Substitutions in a minibinder against a lytic transglycosylase domain-containing protein

The target was a lytic transglycosylase domain-containing protein from Enterobacteriaceae.

Target sequence: MVDAPPSIPLPTCMVEAAQIYHIPLRGFLALWLTEGGKPGMKNKNKNGTYDYGAFQINTIWANKLASDFGVKAEQLQHDFCASAMASAYILKYNIILEGGDFWQGVGRYHSSGAAAA

Starting minibinder: MSSARAMRFRAPESGGEIVLIVRRVDGEWYALLLALDEDGNLIDRTSPRRNPALDDYSEEEVDALLRQYSEPDLPPMSAEEAEEYEEIPLDR

Predicted complex (target, then binder):
């Protein structure tokens, strides 16, 4: 008999978001665990912008998503799955901007709402 | 004192690694990311950040999560090794 370690399921929509945008789940998980929050959070940054929700989506990106897709900041703030989907999209966008470099894309994502990297 | 714990995986676009370091300090979870080159040298790291997403998880559950998503053929990073990476000055 093989001892299997216990496993903890990730939220389904988080896994789906990573699949939809073709980003590695391990990397997306690592991002969430470093950038993470909870539904309902609205954290103010030094530059006057806010980070919204479970994936801490910055005001600048919230405005872009509202303009491009009609997604509201309050959805990003309160809806875990909306926040997860937005985060995966933004991460992919940043990876593409960095020529496919995952670490550079994460760095761009990580610094996007606050002091520069 | 709480110990650092880590999730290691190969960087998708290179021969190096990404390492997630997680620690619990006074009941609160903090996390940071490292980028390592092929020789294990630190390329870059983030600042540690408070992570309320983990507040509902026990230490055992966090350990299980990190083990589940670590690259299976990479050796676990010790707490001492993780702390050493956090202290290295960045090469600028």
């Amino acid at each position: 008999m093989v001892d299997a370690p216990p496993s903890i399921p990730l939220p389904t929509c988080m896994v789906e978001a990573a699949q939809i945008y073709h980003i590695p789940l391990r990397g997306f998980l690592a991002l969430w665990l470093t950038e993470g929050g909870k539904p309902g959070m609205k954290n103010k940054n030094k530059n006057g912008t806010y980070d919204y929700g479970a994936f801490q989506i910055n005001t600048i990106w919230a405005n872009k998503l509202a303009s491009d897709f009609g997604v509201k900041a309050e959805q990003l703030q309160h809806d875990f799955c909306a926040s997860a989907m937005a985060s995966a999209y933004i991460l992919k966008y940043n990876i593409i901007l960095e020529g496919g470099d995952f670490w550079q894309g994460v760095g761009r994502y990580h610094s996007s709402g606050a002091a520069a990297a | 004192m709480s110990s650092a714990r880590a999730m290691r995986f190969r960087a998708p676009e290179s021969g190096g690694e990404i390492v997630l370091i997680v620690r619990r300090v006074d009941g609160e979870w903090y996390a940071l990311l490292l980028a390592l080159d092929e020789d294990g040298n630190l390329i870059d790291r983030t600042s540690p950040r408070r992570n309320p997403a983990l507040d509902d998880y026990s230490e055992e559950e966090v350990d299980a999560l990190l083990r589940q998503y670590s690259e299976p053929d990479l050796p676990p990073m010790s707490a001492e090794e993780a702390e050493e990476y956090e202290e290295i000055p960045l090469d600028r």

All structures and changes in binding described here came from computation, and none was measured.

1. A35K/T46I gave a predicted gain over the starting design and became the incumbent. On the binder's third strand, Lys35 lay against the target's Trp103, as alanine had. On the fourth, Thr46 had met only target His110, whereas Ile46 reached Trp103 too. Binder Asp44 gained a hydrogen bond to that tryptophan, and binder Leu33 lost touch with target Ala30. Isoleucine and the hydrocarbon stem of lysine both suit an aromatic surface, so fuller coverage of Trp103 was a plausible cause, though neither substitution was tried alone.

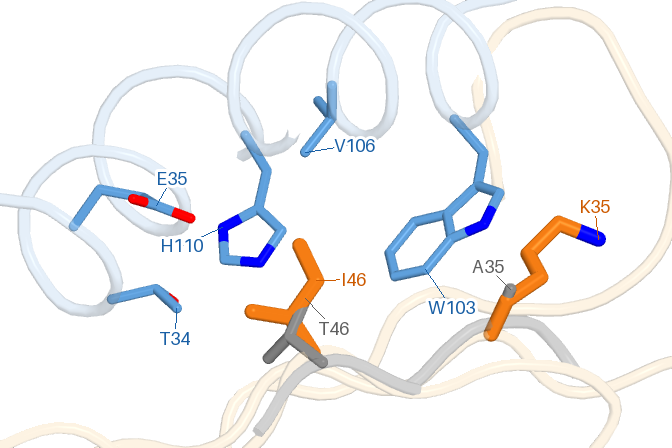
T46I and A35K near target Trp103 and His110, with old side chains in gray, new ones in orange and target residues in blue. Only one of the repeated predictions is pictured each time, with dashes for its possible hydrogen bonds; some don't hold up in repeat predictions, and the text doesn't count them.

2. With A53D/Q68L, the design was less likely to bind, by the model, and the incumbent stayed. In the binder's first helix, Asp53 kept alanine's contact with target Trp32, added a hydrogen bond to it and reached target Lys38. In the second helix, Gln68 had only grazed target Ser7 and Ile8, and Leu68 grazed just Ser7. The cost of stripping water from aspartate, or the removal of glutamine's polar tip, may have outweighed the new bond.

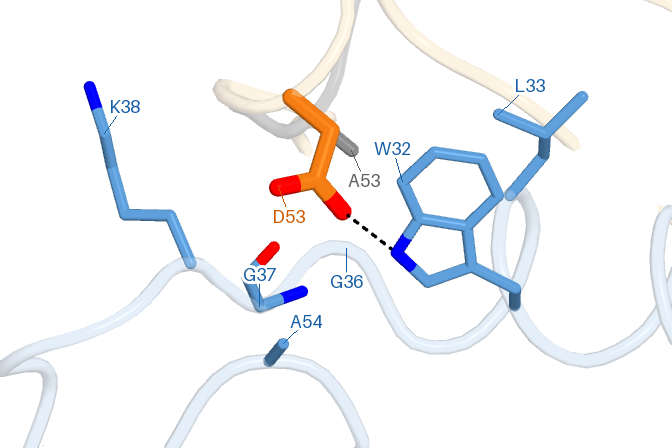
A53D beside target Trp32 and Lys38.

3. L33A/K35Y was expected to be a weaker binder and was dropped. Both positions, on the binder's third strand, still touched target Trp103, but Ala33 could not reach target Thr34 as leucine had. The larger Tyr35 found no additional partner. Shrinking the leucine may have left a hollow, or the rigid ring may have fitted less well than flexible lysine.

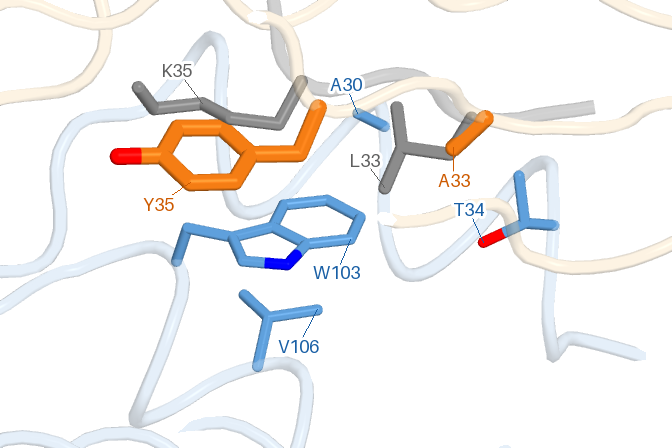
L33A/K35Y near target Thr34 and Trp103.

4. L20A/E71D left predicted binding about the same, so the incumbent stood. Leu20, on the binder's second strand, had rested against target Ala30 and Leu33, which alanine only brushed. The shorter Asp71 lost the salt bridge that Glu71 had made from a binder loop to target Arg26. Meanwhile, binder Ala31 picked up target Leu33 and Thr34, and the binder's own Leu33 regained target Ala30. This repacking may have offset the lost contacts.

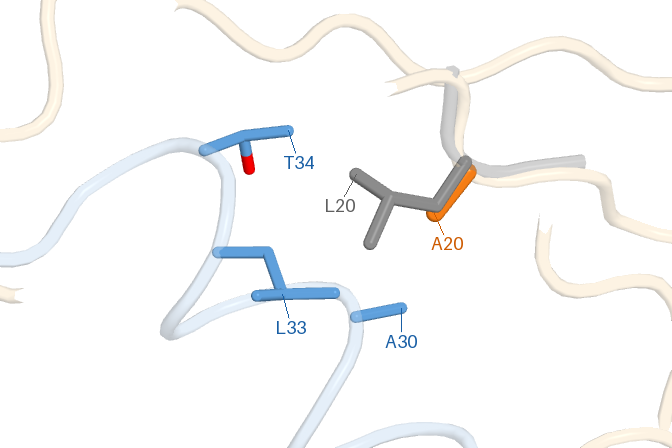
L20A opposite target Ala30, Leu33 and Thr34.

5. P52H made no appreciable difference to the prediction and was not kept. Pro52, in the binder's first helix, had touched target Gly37, Lys38 and Met41. Histidine retained the last two, and the backbones of binder residues 52 and 53 formed hydrogen bonds with target Gly36. Unlike proline, histidine has a backbone NH to donate, but it is also less rigid, and these effects may have cancelled.

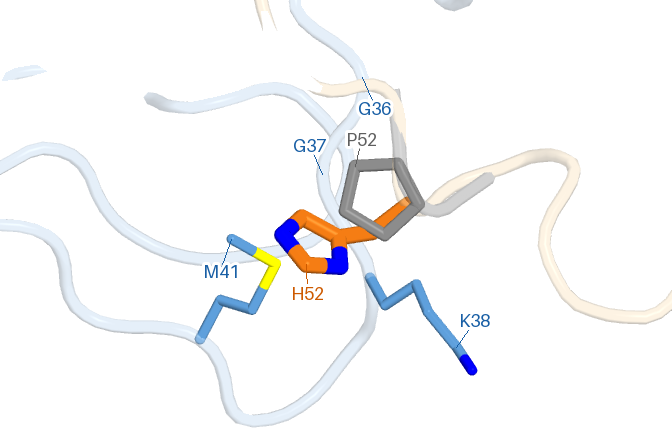
P52H along target Gly36, Gly37, Lys38 and Met41.

6. M7D brought a large predicted loss and was discarded. From the binder's first strand, Met7 had covered Leu29 and Ala30 on a target helix, whereas Asp7 held no lasting contact with the target. Binder Tyr69 also stopped leaning against target Arg26. A short, charged side chain is a poor replacement for methionine on a nonpolar patch, and it probably both left the patch uncovered and was costly to bury.

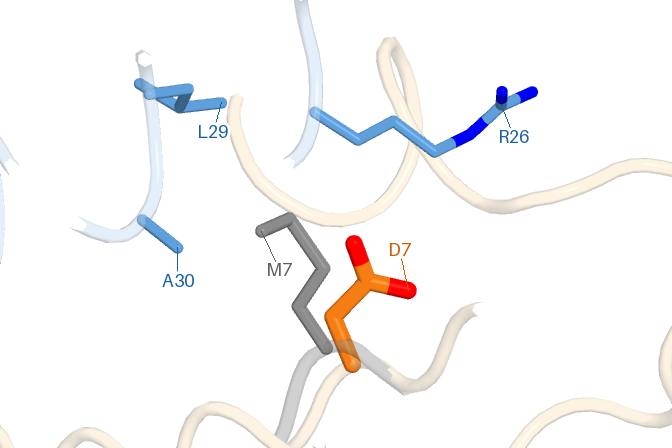
M7D facing target Arg26, Leu29 and Ala30.

7. By the model, E71K was less likely to bind than the incumbent, which remained in place. Lysine in this binder loop still lay alongside target Arg26, but the salt bridge was gone and two positive charges were now neighbors. Since step 4 had lost the same bridge without an overall penalty, albeit with a second substitution present, repulsion seemed a better explanation than the missing bridge alone.

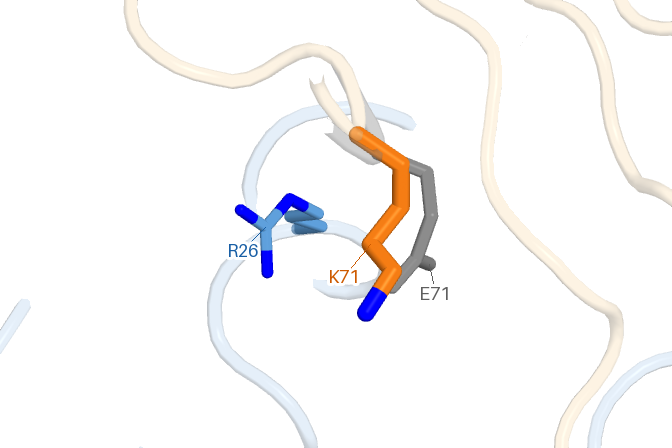
E71K next to target Arg26.

8. N51L/P72I was set aside after a predicted loss. Asn51, in the loop before the binder's first helix, had hydrogen-bonded to the backbone of target Leu33. Leucine touched that residue and target Thr34 but could not make the bond. In a later binder loop, Pro72 had skimmed target Arg26, while Ile72 made no consistent contact. Leaving a backbone group without its polar partner was a likely cost, although removing the proline could also have loosened its loop.

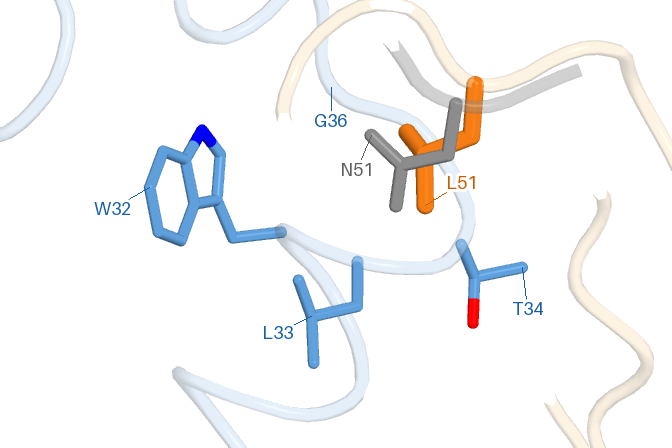
N51L near target Leu33 and Thr34.

9. L65M was expected to bind about as well as the incumbent and did not replace it. Methionine, in the binder's second helix, met target Ile8 and Leu29 just as leucine had. This nonpolar site apparently accepted either hydrophobic side chain, branched or not.

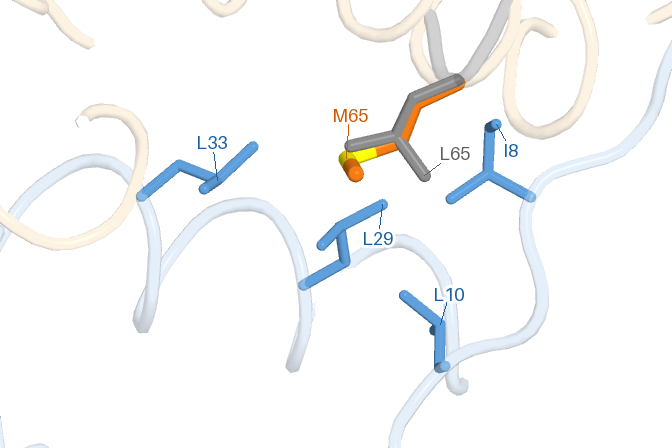
L65M among target Ile8, Leu10, Leu29 and Leu33.

10. The model saw no real change with D44E, and Asp44 was retained. On the binder's fourth strand, glutamate preserved both the hydrogen bond and the close contact with target Trp103. The carboxylate was the same, and there seemed to be room for the extra methylene.

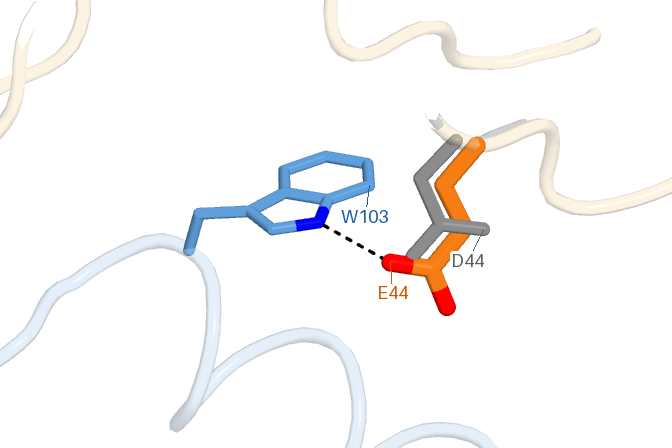
D44E beside target Trp103.

11. S70E also came out neutral in the prediction and was not adopted. Serine and glutamate alike made only glancing contact with target Arg26 from the loop after the binder's second helix, and binder Tyr69 lost its packing against that arginine. An extra acid near a positive charge might have helped, but no new salt bridge formed.

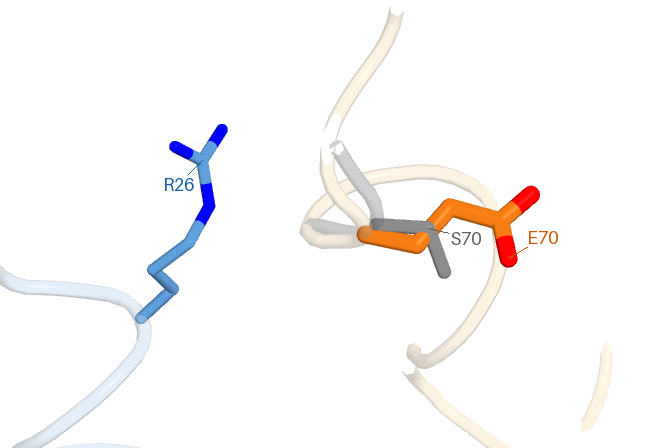
S70E near target Arg26.

12. For P12A/R67K, the result was a predicted loss, leaving the incumbent unchanged. Pro12, in the loop after the binder's first strand, had nestled against target Pro24 and Phe102, and alanine held on to neither. In the second helix, Lys67 touched target Pro5, where arginine had made no persistent contact. Proline rings sit well against aromatic faces and also stiffen loops, so P12A was the likelier culprit, though it was not tested separately.

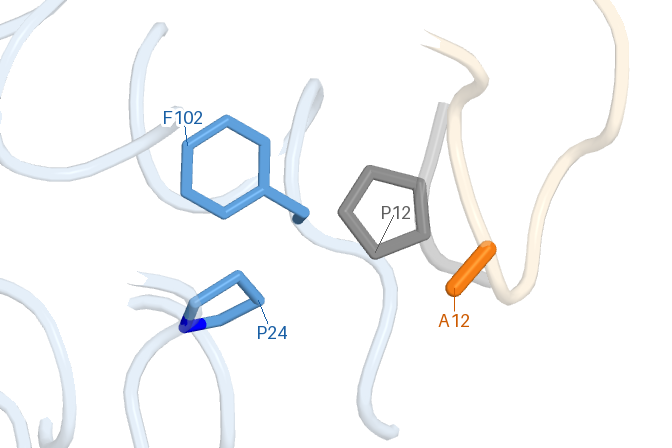
P12A opposite target Pro24 and Phe102.

13. D44M was expected to be a weaker binder and was not carried forward. Methionine on the binder's fourth strand touched target Trp103 and Val106 but gave up the hydrogen bond to the tryptophan. Further off, binder Pro12 came away from target Pro24 and Phe102, and binder Ile18 from Phe102. The longer nonpolar side chain may have shifted how the sheet sat on the target, trading an established patch for a local contact.

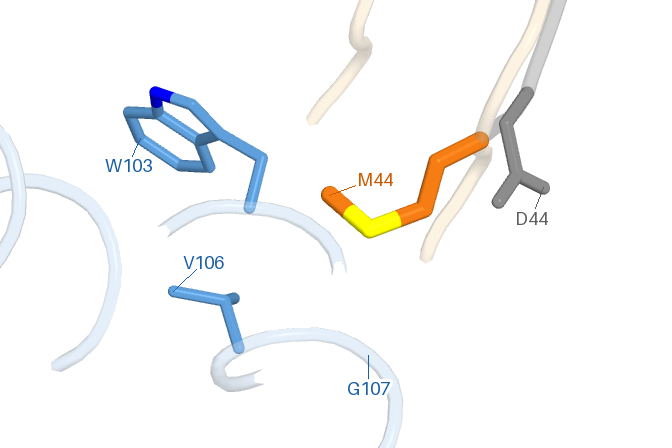
D44M near target Trp103 and Val106.

14. N51S was more likely to bind, by the model, and took over as the incumbent, with A35K/T46I retained. Serine kept the binder loop's hydrogen bond to the backbone of target Leu33 while shedding asparagine's packing against that residue. Nearby, binder Arg49 gained a hydrogen bond and close contact with target His110, and binder Pro52 moved from target Gly37 to Gly36. A smaller donor probably let the loop settle more favorably, consistent with the loss predicted for the pair containing leucine in step 8.

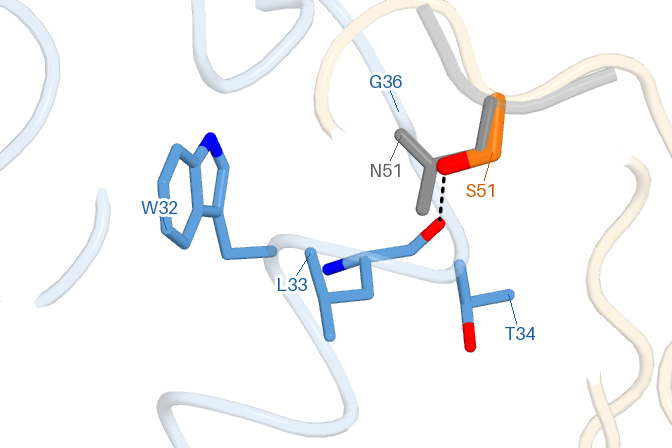
N51S beside target Trp32, Leu33, Thr34 and Gly36.

15. D44G left the predicted binding essentially level with the new incumbent and was not kept. With no side chain at this strand position, the binder lost the hydrogen bond to target Trp103 and only skimmed that residue and target Ala117. Binder Pro52 and Ala53 also lost their contacts with target Gly36. The bond to Trp103 therefore looked dispensable, which suggested that methionine's problem in step 13 had been its nonpolar bulk.

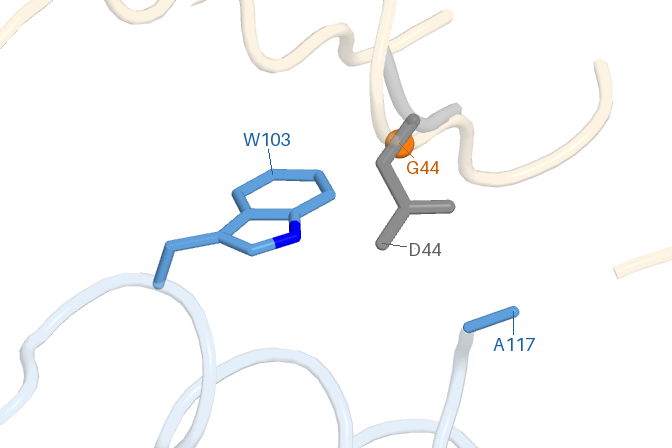
D44G near target Trp103 and Ala117.

16. P52H, now on the Ser51 background, again gave neither a predicted gain nor a loss, so proline stayed. Histidine kept the contacts with target Lys38 and Met41 and exchanged proline's packing against target Gly36 for a backbone hydrogen bond. Binder Ala53 also reached target Leu33. As in step 5, the first helix seemed to accommodate either residue.

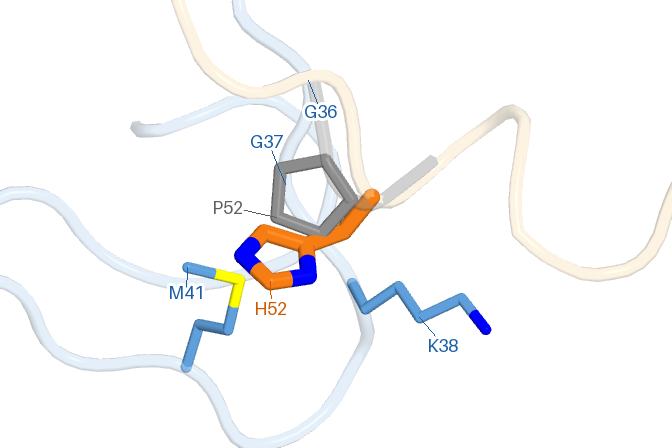
P52H beside target Gly36, Lys38 and Met41.

17. L34W/E61W was less likely to bind, by the model, and was dropped. On the binder's third strand, Trp34 was as marginal to target Trp103 as leucine had been. In the second helix, Trp61 took over glutamate's contact with target Ile8. Binder Gln68 gained a contact with Ile8, but binder Tyr57 lost one, and the backbone of binder Ser70 lost its hydrogen bond to target Arg26. Neither large ring found a new partner, and one or both may have crowded their neighbors.

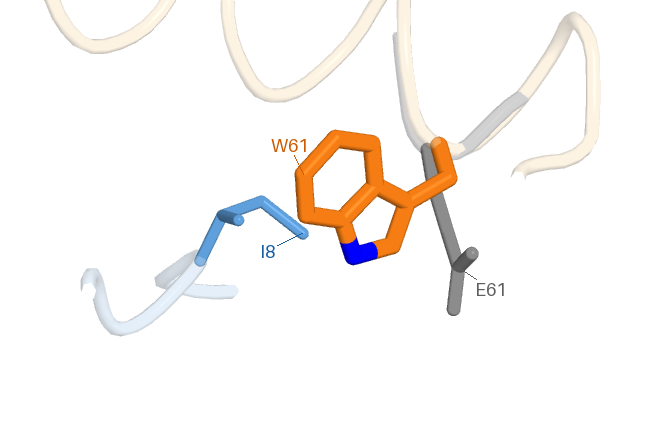
E61W against target Ile8.

The best design overall came from step 14 and carried A35K/T46I/N51S. It was expected to be a much stronger binder than the starting design, and its interface was modelled with confidence.

Final minibinder: MSSARAMRFRAPESGGEIVLIVRRVDGEWYALLLKLDEDGNLIDRISPRRSPALDDYSEEEVDALLRQYSEPDLPPMSAEEAEEYEEIPLDR

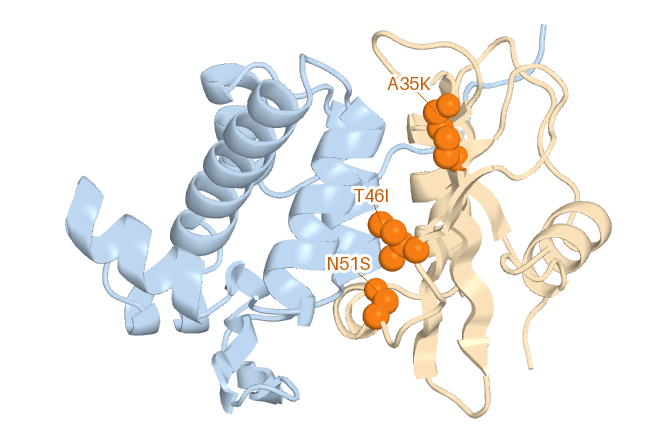
The final complex, with the target in pale blue, the binder in pale orange and the side chains that differ from the start as orange spheres.

The predictions favored nonpolar cover for the target helix bearing Leu29, Ala30 and Leu33. Binder Met7 was the clearest requirement, accompanied by Phe9, Leu20, Leu54, Tyr69 and either leucine or methionine at 65. Around target Phe102, Trp103 and His110, they favored hydrocarbon surface from binder Pro12, Ile18, Leu33, Lys35 and Ile46, although these positions were changed only in pairs or, for Ile18, not at all.

Among the polar positions, the model preferred a small hydrogen-bond donor at binder 51, facing the backbone of target Leu33, with binder Arg49 reaching target His110. An acid at binder 71 suited target Arg26. Binder position 44 accepted either acid or glycine, and 52 accepted proline or histidine.

The predictions argued most strongly against an acid at binder position 7, and also against a positive charge at 71 and methionine at 44. Pairs that removed Pro12, shrank binder Leu33, put leucine at 51 or aspartate at 53, or added tryptophans at 34 and 61 were disfavored too. In the model, this target wanted its nonpolar patches covered by side chains that fitted, and its backbone at Leu33 met by a compact polar partner.